# Designing a minibinder against penicillinase repressor: a working notebook

A single tryptophan gives this site its most distinctive feature: a broad aromatic face on a helix, with charged residues close by. It belongs to penicillinase repressor, a bacterial protein that shuts off the genes for penicillin resistance. The binder is a 63-residue minibinder, and its two helices lie against the target.

Every structure and every binding effect described here was predicted by computation; nothing was measured in an experiment.

Target sequence: MPQLKESELEVLRILWEQGPQKPAEIQEQFAWIIENGTLRSVLRGLVESGHATREKQGKAYFYRASASKRNMLSKMFRRMADVFTGGSPAELITQLVQAEKLSPDEIEQLRQIAQDEPKRPKKKQRK

Starting binder sequence: SERERREAADRQFQQGMLFADEAMDAARSSGGDSEEGRERRRLAFRAMIRRLLVMLSLLRRES

The two are predicted to dock like this:
Amino acid sequence: MPQLKESELEVLRILWEQGPQKPAEIQEQFAWIIENGTLRSVLRGLVESGHATREKQGKAYFYRASASKRNMLSKMFRRMADVFTGGSPAELITQLVQAEKLSPDEIEQLRQIAQDEPKRPKKKQRK
Amino acid sequence: SERERREAADRQFQQGMLFADEAMDAARSSGGDSEEGRERRRLAFRAMIRRLLVMLSLLRRES
Repeated sequence: MPQLKESELEVLRILWEQGPQKPAEIQEQFAWIIENGTLRSVLRGLVESGHATREKQGKAYFYRASASKRNMLSKMFRRMADVFTGGSPAELITQLVQAEKLSPDEIEQLRQIAQDEPKRPKKKQRK
Repeated sequence: SERERREAADRQFQQGMLFADEAMDAARSSGGDSEEGRERRRLAFRAMIRRLLVMLSLLRRES
């Protein structure tokens, strides 16, 4: 799964803060100037990847974030494990504990993120 | 205010995700066996730790 680009993350930030938005409203809140066509392509990609949903109201679509910060962090943690430990979340936690003084809360959060298997892609949830 | 704290947390989370992507790309690019490649991977790992801990704390405060 490719990483989310800066524009995709900016859309999600806006949607987390503001709730459902039309493209024009999202465009106005971008931290930089984004072309309308580029924004619409970003929104399409977010919907196709499951990070956002849209609903039609009148002639416009309203977009809503469907990816949670926790789900995104869990995916990132698994990618870190792939990059740094060859795919072992447990080994990644061990390395983090060795590299940094972690509080019990931080260790517990890491365990939850490592074990937090959100219902993985659709294939397994068919039933 | 609570709204202001949430907005700041969202921006920090966004920045952490962008930084993580860059760090992992750097680690992949320096995956060779040279000492320079290993040093870049260590630096990338260290940079990731700080951001991961910030993002974890943001999730805890939200929950």

The tryptophan is the target's W16. In the starting model, the binder's F13 packed against it and against the target's K69. Further along helix 1, M17 and M24 reached an oily strip containing L9, M72, M76 and M80. Helix 2 covered the rest, with F45 on F84, L92, Q95 and L96, and L52 and L56 on a patch around L73 and L110. Charged binder residues sat around the rim. Each round changed the working design, meaning the best design so far.

## Round 1: E7R/D21Q

Both changes were on helix 1. E7 lay against the target's E17, a meeting of two negative charges. D21 packed on Q3 and formed a salt bridge with R79.

The pair was computed to be favorable, and it became the working design. R7 still packed on E17, now with opposite charge. Q21 lost the salt bridge but touched Q3 and M76, and its side chain hydrogen-bonded to the backbone of L4. Easing the repulsion at E17 may have helped, but the changes came together and neither can be credited alone.

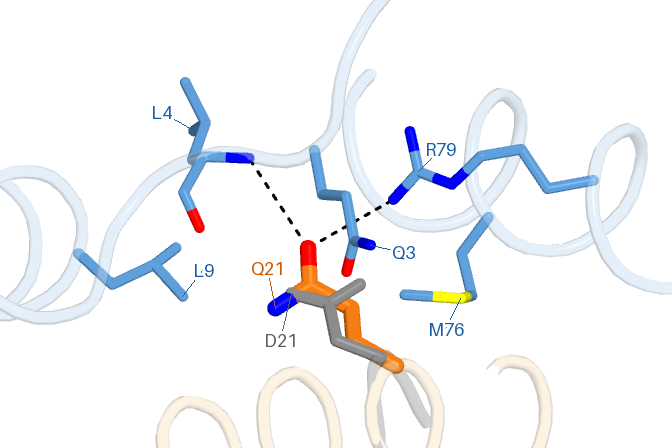
D21Q, with target residues Q3, L4, L9, M76 and R79; the old side chain is gray, the new one orange and the target's residues blue. Here and below, any dashes link polar atoms that lie close in one sampled model; a bond that most other predictions lack is treated as absent in the text.

## Round 2: M17N/L53V

M17, in the middle of helix 1, packed on the target's M72 and M76. L53, on helix 2, packed on E100 and L102. The changes put a polar side chain at the first position and a shorter oily one at the second.

This variant ranked far lower in predicted binding, so the working design stayed as it was. The model placed neither new side chain reliably, which leaves no contacts to interpret. Asparagine is a poor chemical match for two methionines, a possible cause, though L53V could equally have contributed.

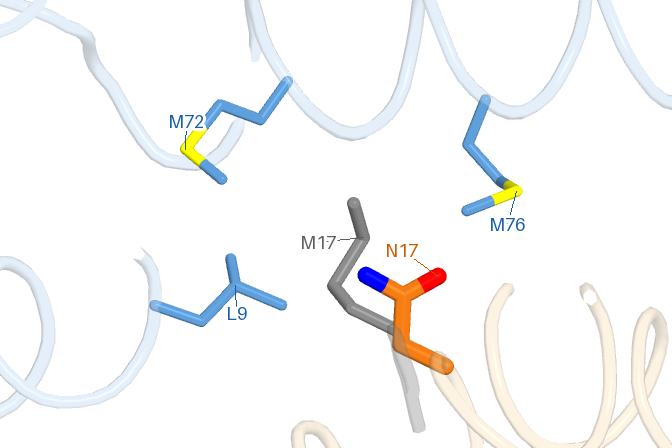
M17N laid onto the earlier design's pose, with target residues L9, M72 and M76.

## Round 3: Q21N

Would a shorter amide do the same job at position 21? Q21 packed on the target's Q3 and M76 and hydrogen-bonded to the backbone of L4.

The predicted ranking hardly moved, and Q21 was kept. N21 held on to Q3 and the L4 backbone and gained a hydrogen bond to R79, but no longer packed on M76. Both side chains carry the same polar group, which probably explains why the exchange was neutral.

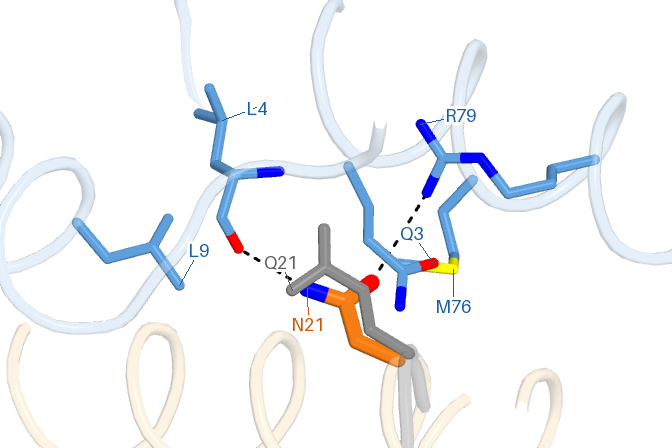
Q21N, with target residues Q3, L4, L9, M76 and R79.

## Round 4: Q14V/G31N

Q14, on helix 1, packed on the target's L9 and hydrogen-bonded to E10. G31 sat in the loop between the helices, with no steady contact to the target.

Together the changes ranked better by computation and were carried forward. V14 gave up the hydrogen bond and packed on L9 and R13, while N31 still made no steady target contact. Elsewhere, R41's side chain regained a hydrogen bond to the backbone of V83. An oily side chain suits L9, so V14 is a plausible contributor, but G31N was never separated from it.

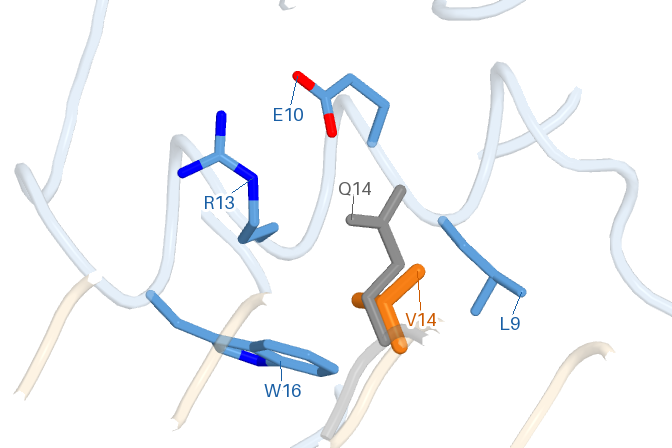
Q14V, with target residues L9, E10, R13 and W16.

## Round 5: F13A/L53V/L59M

Three oily positions changed at once. F13 packed on the target's W16 and K69, L53 on L102, and L59, near the end of helix 2, on K69, R70 and L73.

The triple change was computed to be strongly unfavorable and was dropped. None of the new side chains had a trustworthy position. Alanine is too small to replace the aromatic ring facing W16, which may account for part of the loss, but the three effects can't be separated.

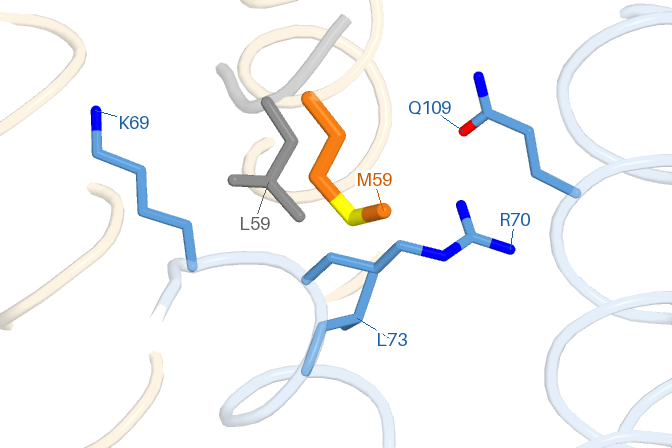
L59M, with target residues K69, R70, L73 and Q109.

## Round 6: D10N

D10, on helix 1, packed on the target's R13 and formed a salt bridge with K69. The change removed its negative charge while keeping its size nearly the same.

In predicted binding the variant came out level with the working design, which was retained. N10 packed on R13 and E17 and hydrogen-bonded to K69, and at a distance R46 gained a salt bridge with E100. The new hydrogen bond may have made up for the lost charge pairing.

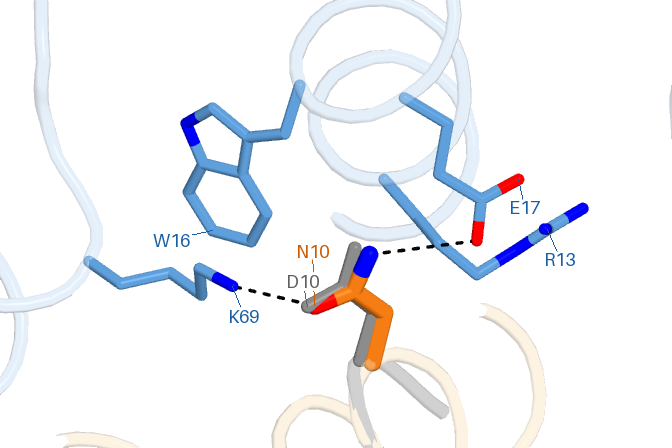
D10N, with target residues R13, W16, E17 and K69.

## Round 7: Q21N/D25E

Asparagine returned at position 21, this time with a longer acid one helical turn further on. Q21 packed on the target's Q3 and hydrogen-bonded to the backbone of L4; D25 hydrogen-bonded to Q3.

Again the computed ranking was about equal, and neither change was adopted. N21 kept both of its predecessor's contacts, whereas E25 had no steady one. M55 gained packing on M76 as M24 lost it. The hydrogen bond from D25 to Q3 therefore seems to carry little weight, at least in this pairing.

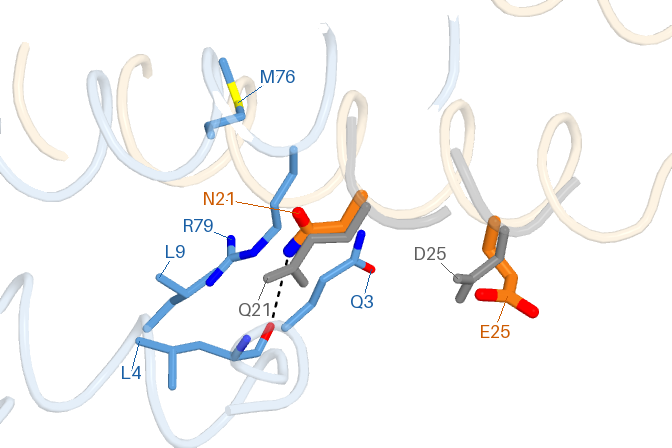
Q21N/D25E, with target residues Q3, L4, L9, M76 and R79.

## Round 8: D10N/I49V

D10 still packed on the target's R13 and paired with K69. I49, on helix 2, packed on L96 and E100, and valine would trim it slightly.

The result was another predicted tie, and the working design didn't change. N10 packed on E17 and hydrogen-bonded to K69. V49 touched the same two residues as I49, and M17 picked up L9. Valine is still oily and only a little smaller, consistent with so small an effect.

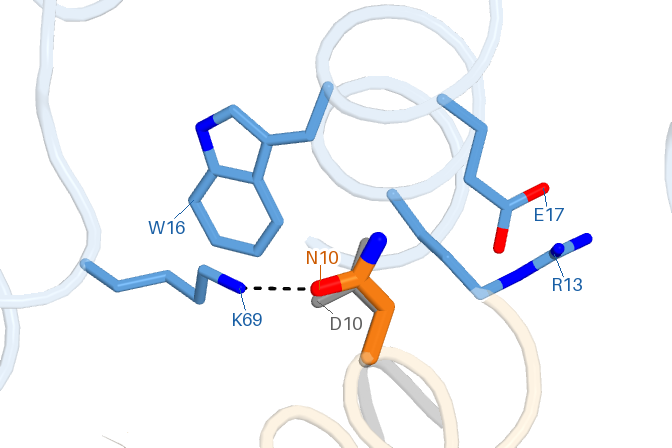
D10N, with target residues R13, W16, E17 and K69.

## Round 9: D10L/A20I/M24Q

All three changes were on helix 1. D10 packed on the target's R13 and formed a salt bridge with K69, A20 packed on M76, and M24 lay among M76, R79, M80 and V83.

Predicted binding ranked far worse, and the set was rejected. No reliable placement emerged for any of the three. Q24 would put a polar group among oily residues, L10 would lose the pairing with K69, and I20 would add bulk at a close contact. Any of these could be to blame.

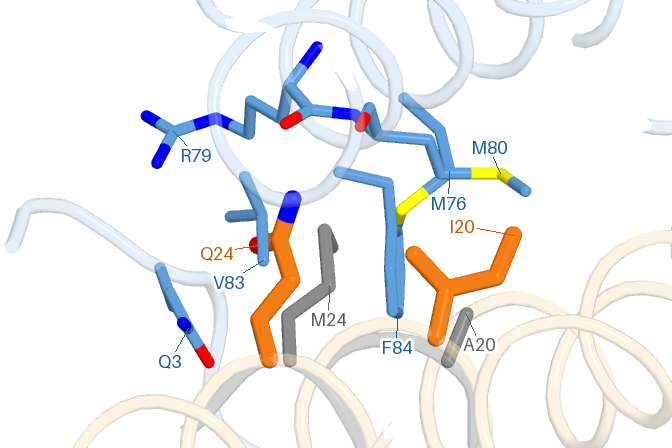
M24Q/A20I laid onto the earlier design's pose, with target residues Q3, M76, R79, M80, V83 and F84.

## Round 10: M17F

Position 17 was changed again, now to an aromatic residue. M17 packed on the target's M72 and M76.

By computation the two designs were on a par, so methionine stayed. F17 kept both methionines and added L4 and L9. More contacts did not bring a better ranking, and the model doesn't show why; still, a large oily side chain was evidently acceptable here.

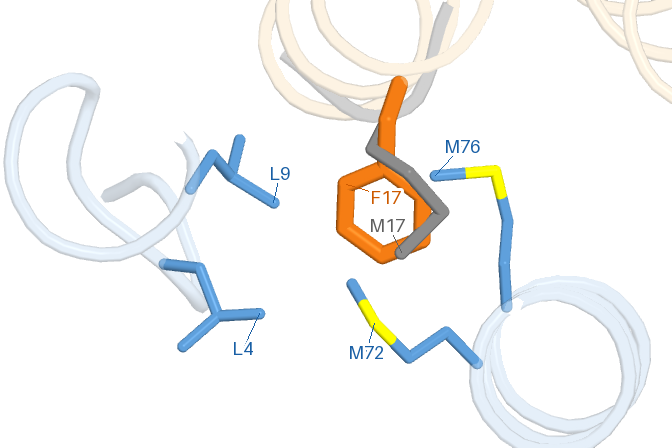
M17F, with target residues L4, L9, M72 and M76.

## Round 11: L56M

L56, on helix 2, packed on the target's L73, Q109 and L110. Methionine is also oily, but longer and more flexible.

This single change ranked higher in predicted binding and joined the working design. M56 let go of L73 but packed on E106, Q109, L110 and I113, and its backbone hydrogen-bonded to Q109. R60 also gained a hydrogen bond to Q109, and M17 regained L9. The longer side chain probably helped by reaching more of this patch.

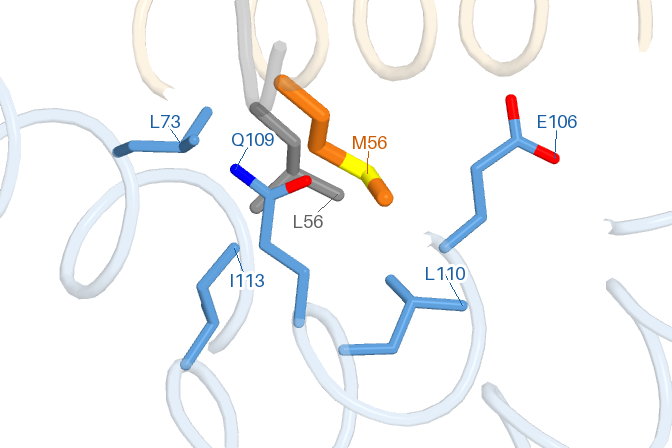
L56M, with target residues L73, E106, Q109, L110 and I113.

## Round 12: Q15P

Q15 lay within helix 1 and had no steady contact with the target. Only the binder's own structure seemed to be at stake.

The change was computed to be strongly unfavorable and was discarded. P15 touched nothing on the target either, but R11 lost its packing on R13 and M17 its packing on M72. Proline fits poorly inside a helix, so a disturbed helix 1 is the likely reason.

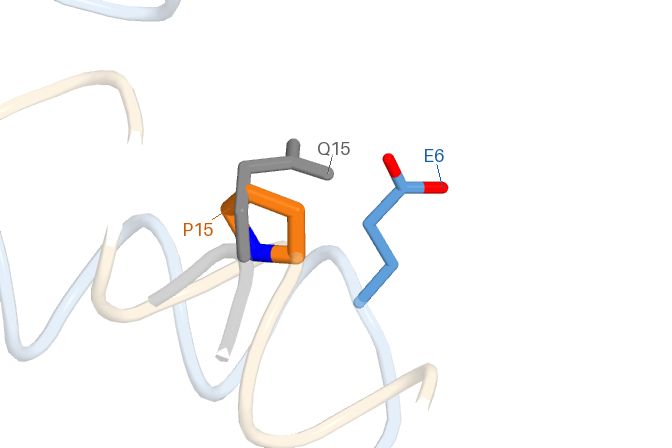
Q15P, with target residue E6.

## Round 13: R41K/M48I/S63Q

R41's side chain hydrogen-bonded to the backbone of the target's V83. M48, also on helix 2, packed on M80 and F84. S63, at the chain's end, had no steady target contact.

As a set, these ranked better by prediction and were carried forward. K41 made only light contact with V83 and F84, I48 kept both of its partners, and Q63 still had no steady one. L52 and M55 gained M76, while M24 lost it and M17 lost L9. These mixed shifts don't explain the gain, and no single change can claim it.

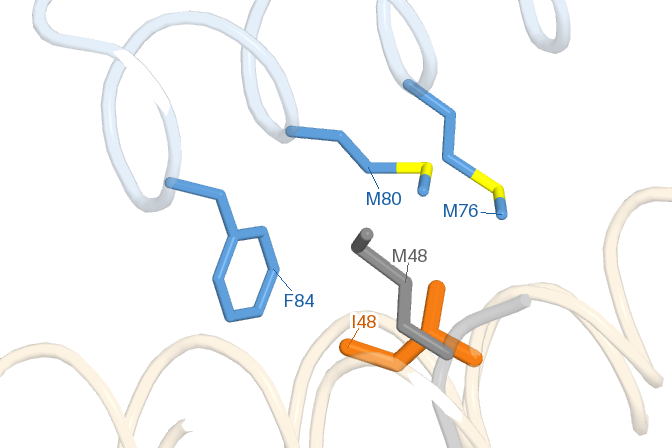
M48I, with target residues M76, M80 and F84.

## Round 14: R7E/D10N/M24I

R7 now formed a salt bridge with the target's E17, D10 paired with K69 and packed on R13, and M24 packed on R79, M80 and V83. The first change restored the starting residue.

The computed ranking was essentially unchanged, and the working design was kept. E7 again faced E17 with like charge, N10 hydrogen-bonded to K69, and I24 kept all three of M24's partners. Position 24 apparently accepts another oily shape. The charge at position 7 had no clear effect in this company, which weakens the repulsion argument from round 1.

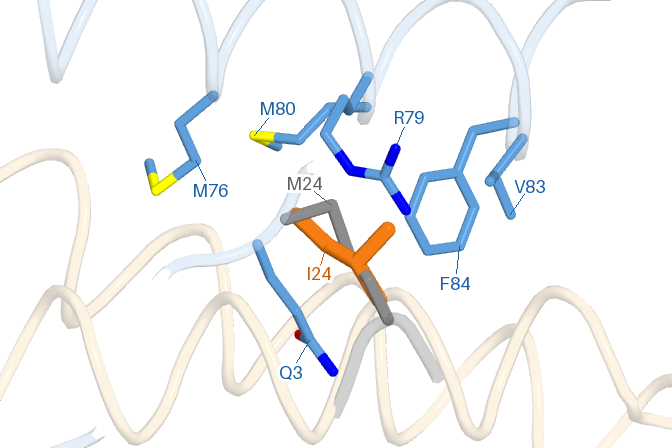
M24I, with target residues Q3, M76, R79, M80, V83 and F84.

## Round 15: I49M/L52Y

I49 packed on the target's L96 and E100. L52, at the center of helix 2, packed on L73, M76, F77, M80 and L96.

Prediction separated the variant from the working design by next to nothing, and neither change was taken up. M49 added A99. Y52 exchanged L96 for L110, and its side chain hydrogen-bonded to the backbone of L73. Both new residues kept a largely oily surface against the target, which may be why the ranking held.

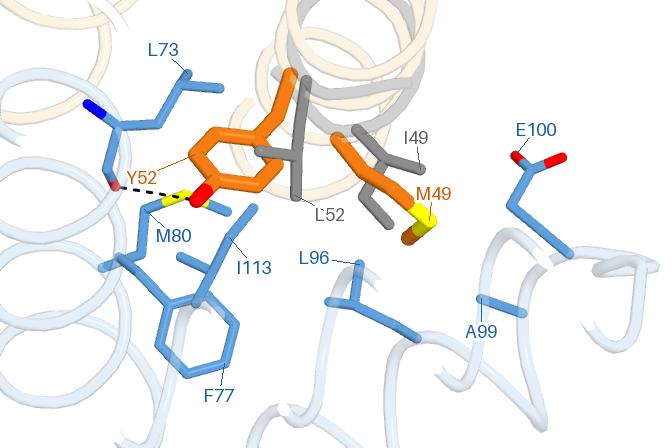
I49M/L52Y, with target residues L73, F77, M80, L96, A99, E100 and I113.

## Round 16: F45I/L53W

F45 packed on the target's F84, L92 and Q95, and L53 on E100 and L102. One change removed an aromatic ring and the other introduced one.

The pair ranked far worse in predicted binding and was not kept. I45 packed on F84, L92 and L96, while W53 left E100 and L102 for E106 and L110. Losing the ring beside F84 may have hurt, as may the bulk of tryptophan, but the changes were not tested apart.

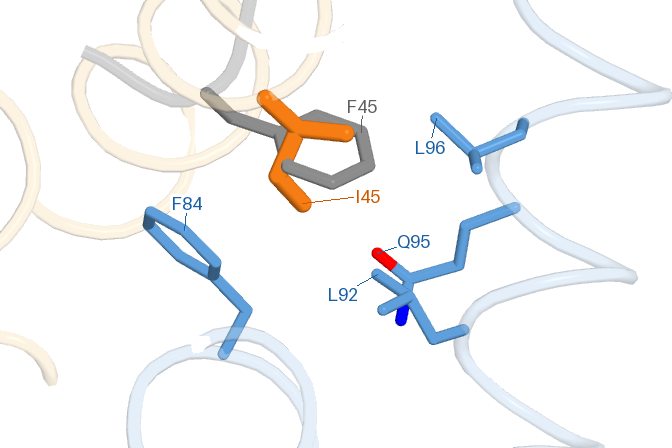
F45I, with target residues F84, L92, Q95 and L96.

## The best design

The best design was the one that came out of round 13. It carried E7R, Q14V, D21Q, G31N, R41K, M48I, L56M and S63Q, and was computed to rank far better than the start.

Final binder sequence: SERERRRAADRQFVQGMLFAQEAMDAARSSNGDSEEGRERKRLAFRAIIRRLLVMMSLLRREQ

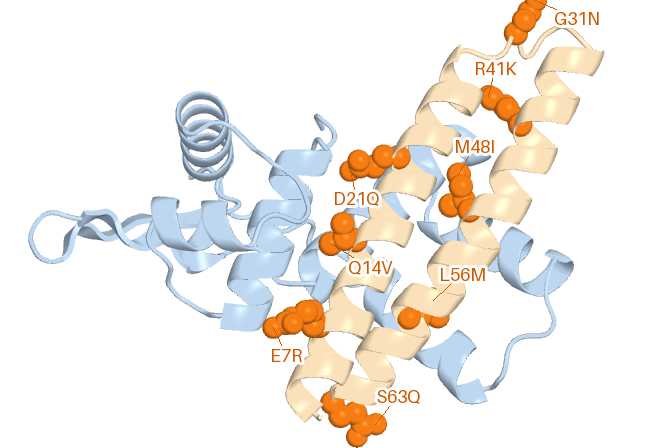
The whole final complex, with the target in pale blue, the binder in pale orange and the side chains that differ from the start as orange spheres.

## What this target wants from a binder

The predictions favor two helices with a continuous oily face. On helix 1, position 13 appears to call for an aromatic residue against W16, although its only replacement was tested alongside others. Position 17 accepts methionine or phenylalanine against M72 and M76; asparagine is suspect. Position 24 tolerates methionine or isoleucine, and glutamine there is a doubtful choice. Valine at 14 is a reasonable partner for L9.

On helix 2, methionine at 56 is the clearest single gain, on the patch formed by E106, Q109, L110 and I113. Phenylalanine at 45 and leucine at 53 are the cautious choices, since every set that altered either one ranked far worse. Positions 49 and 52 are more forgiving of other large or oily side chains.

At the rim, a polar residue at 10 can serve K69 with or without a charge, and glutamine or asparagine at 21 can hold the backbone of L4. The charge at position 7 remains unsettled. The firmest warning concerns proline at 15: a residue that never touches the target can still matter through the helix it supports.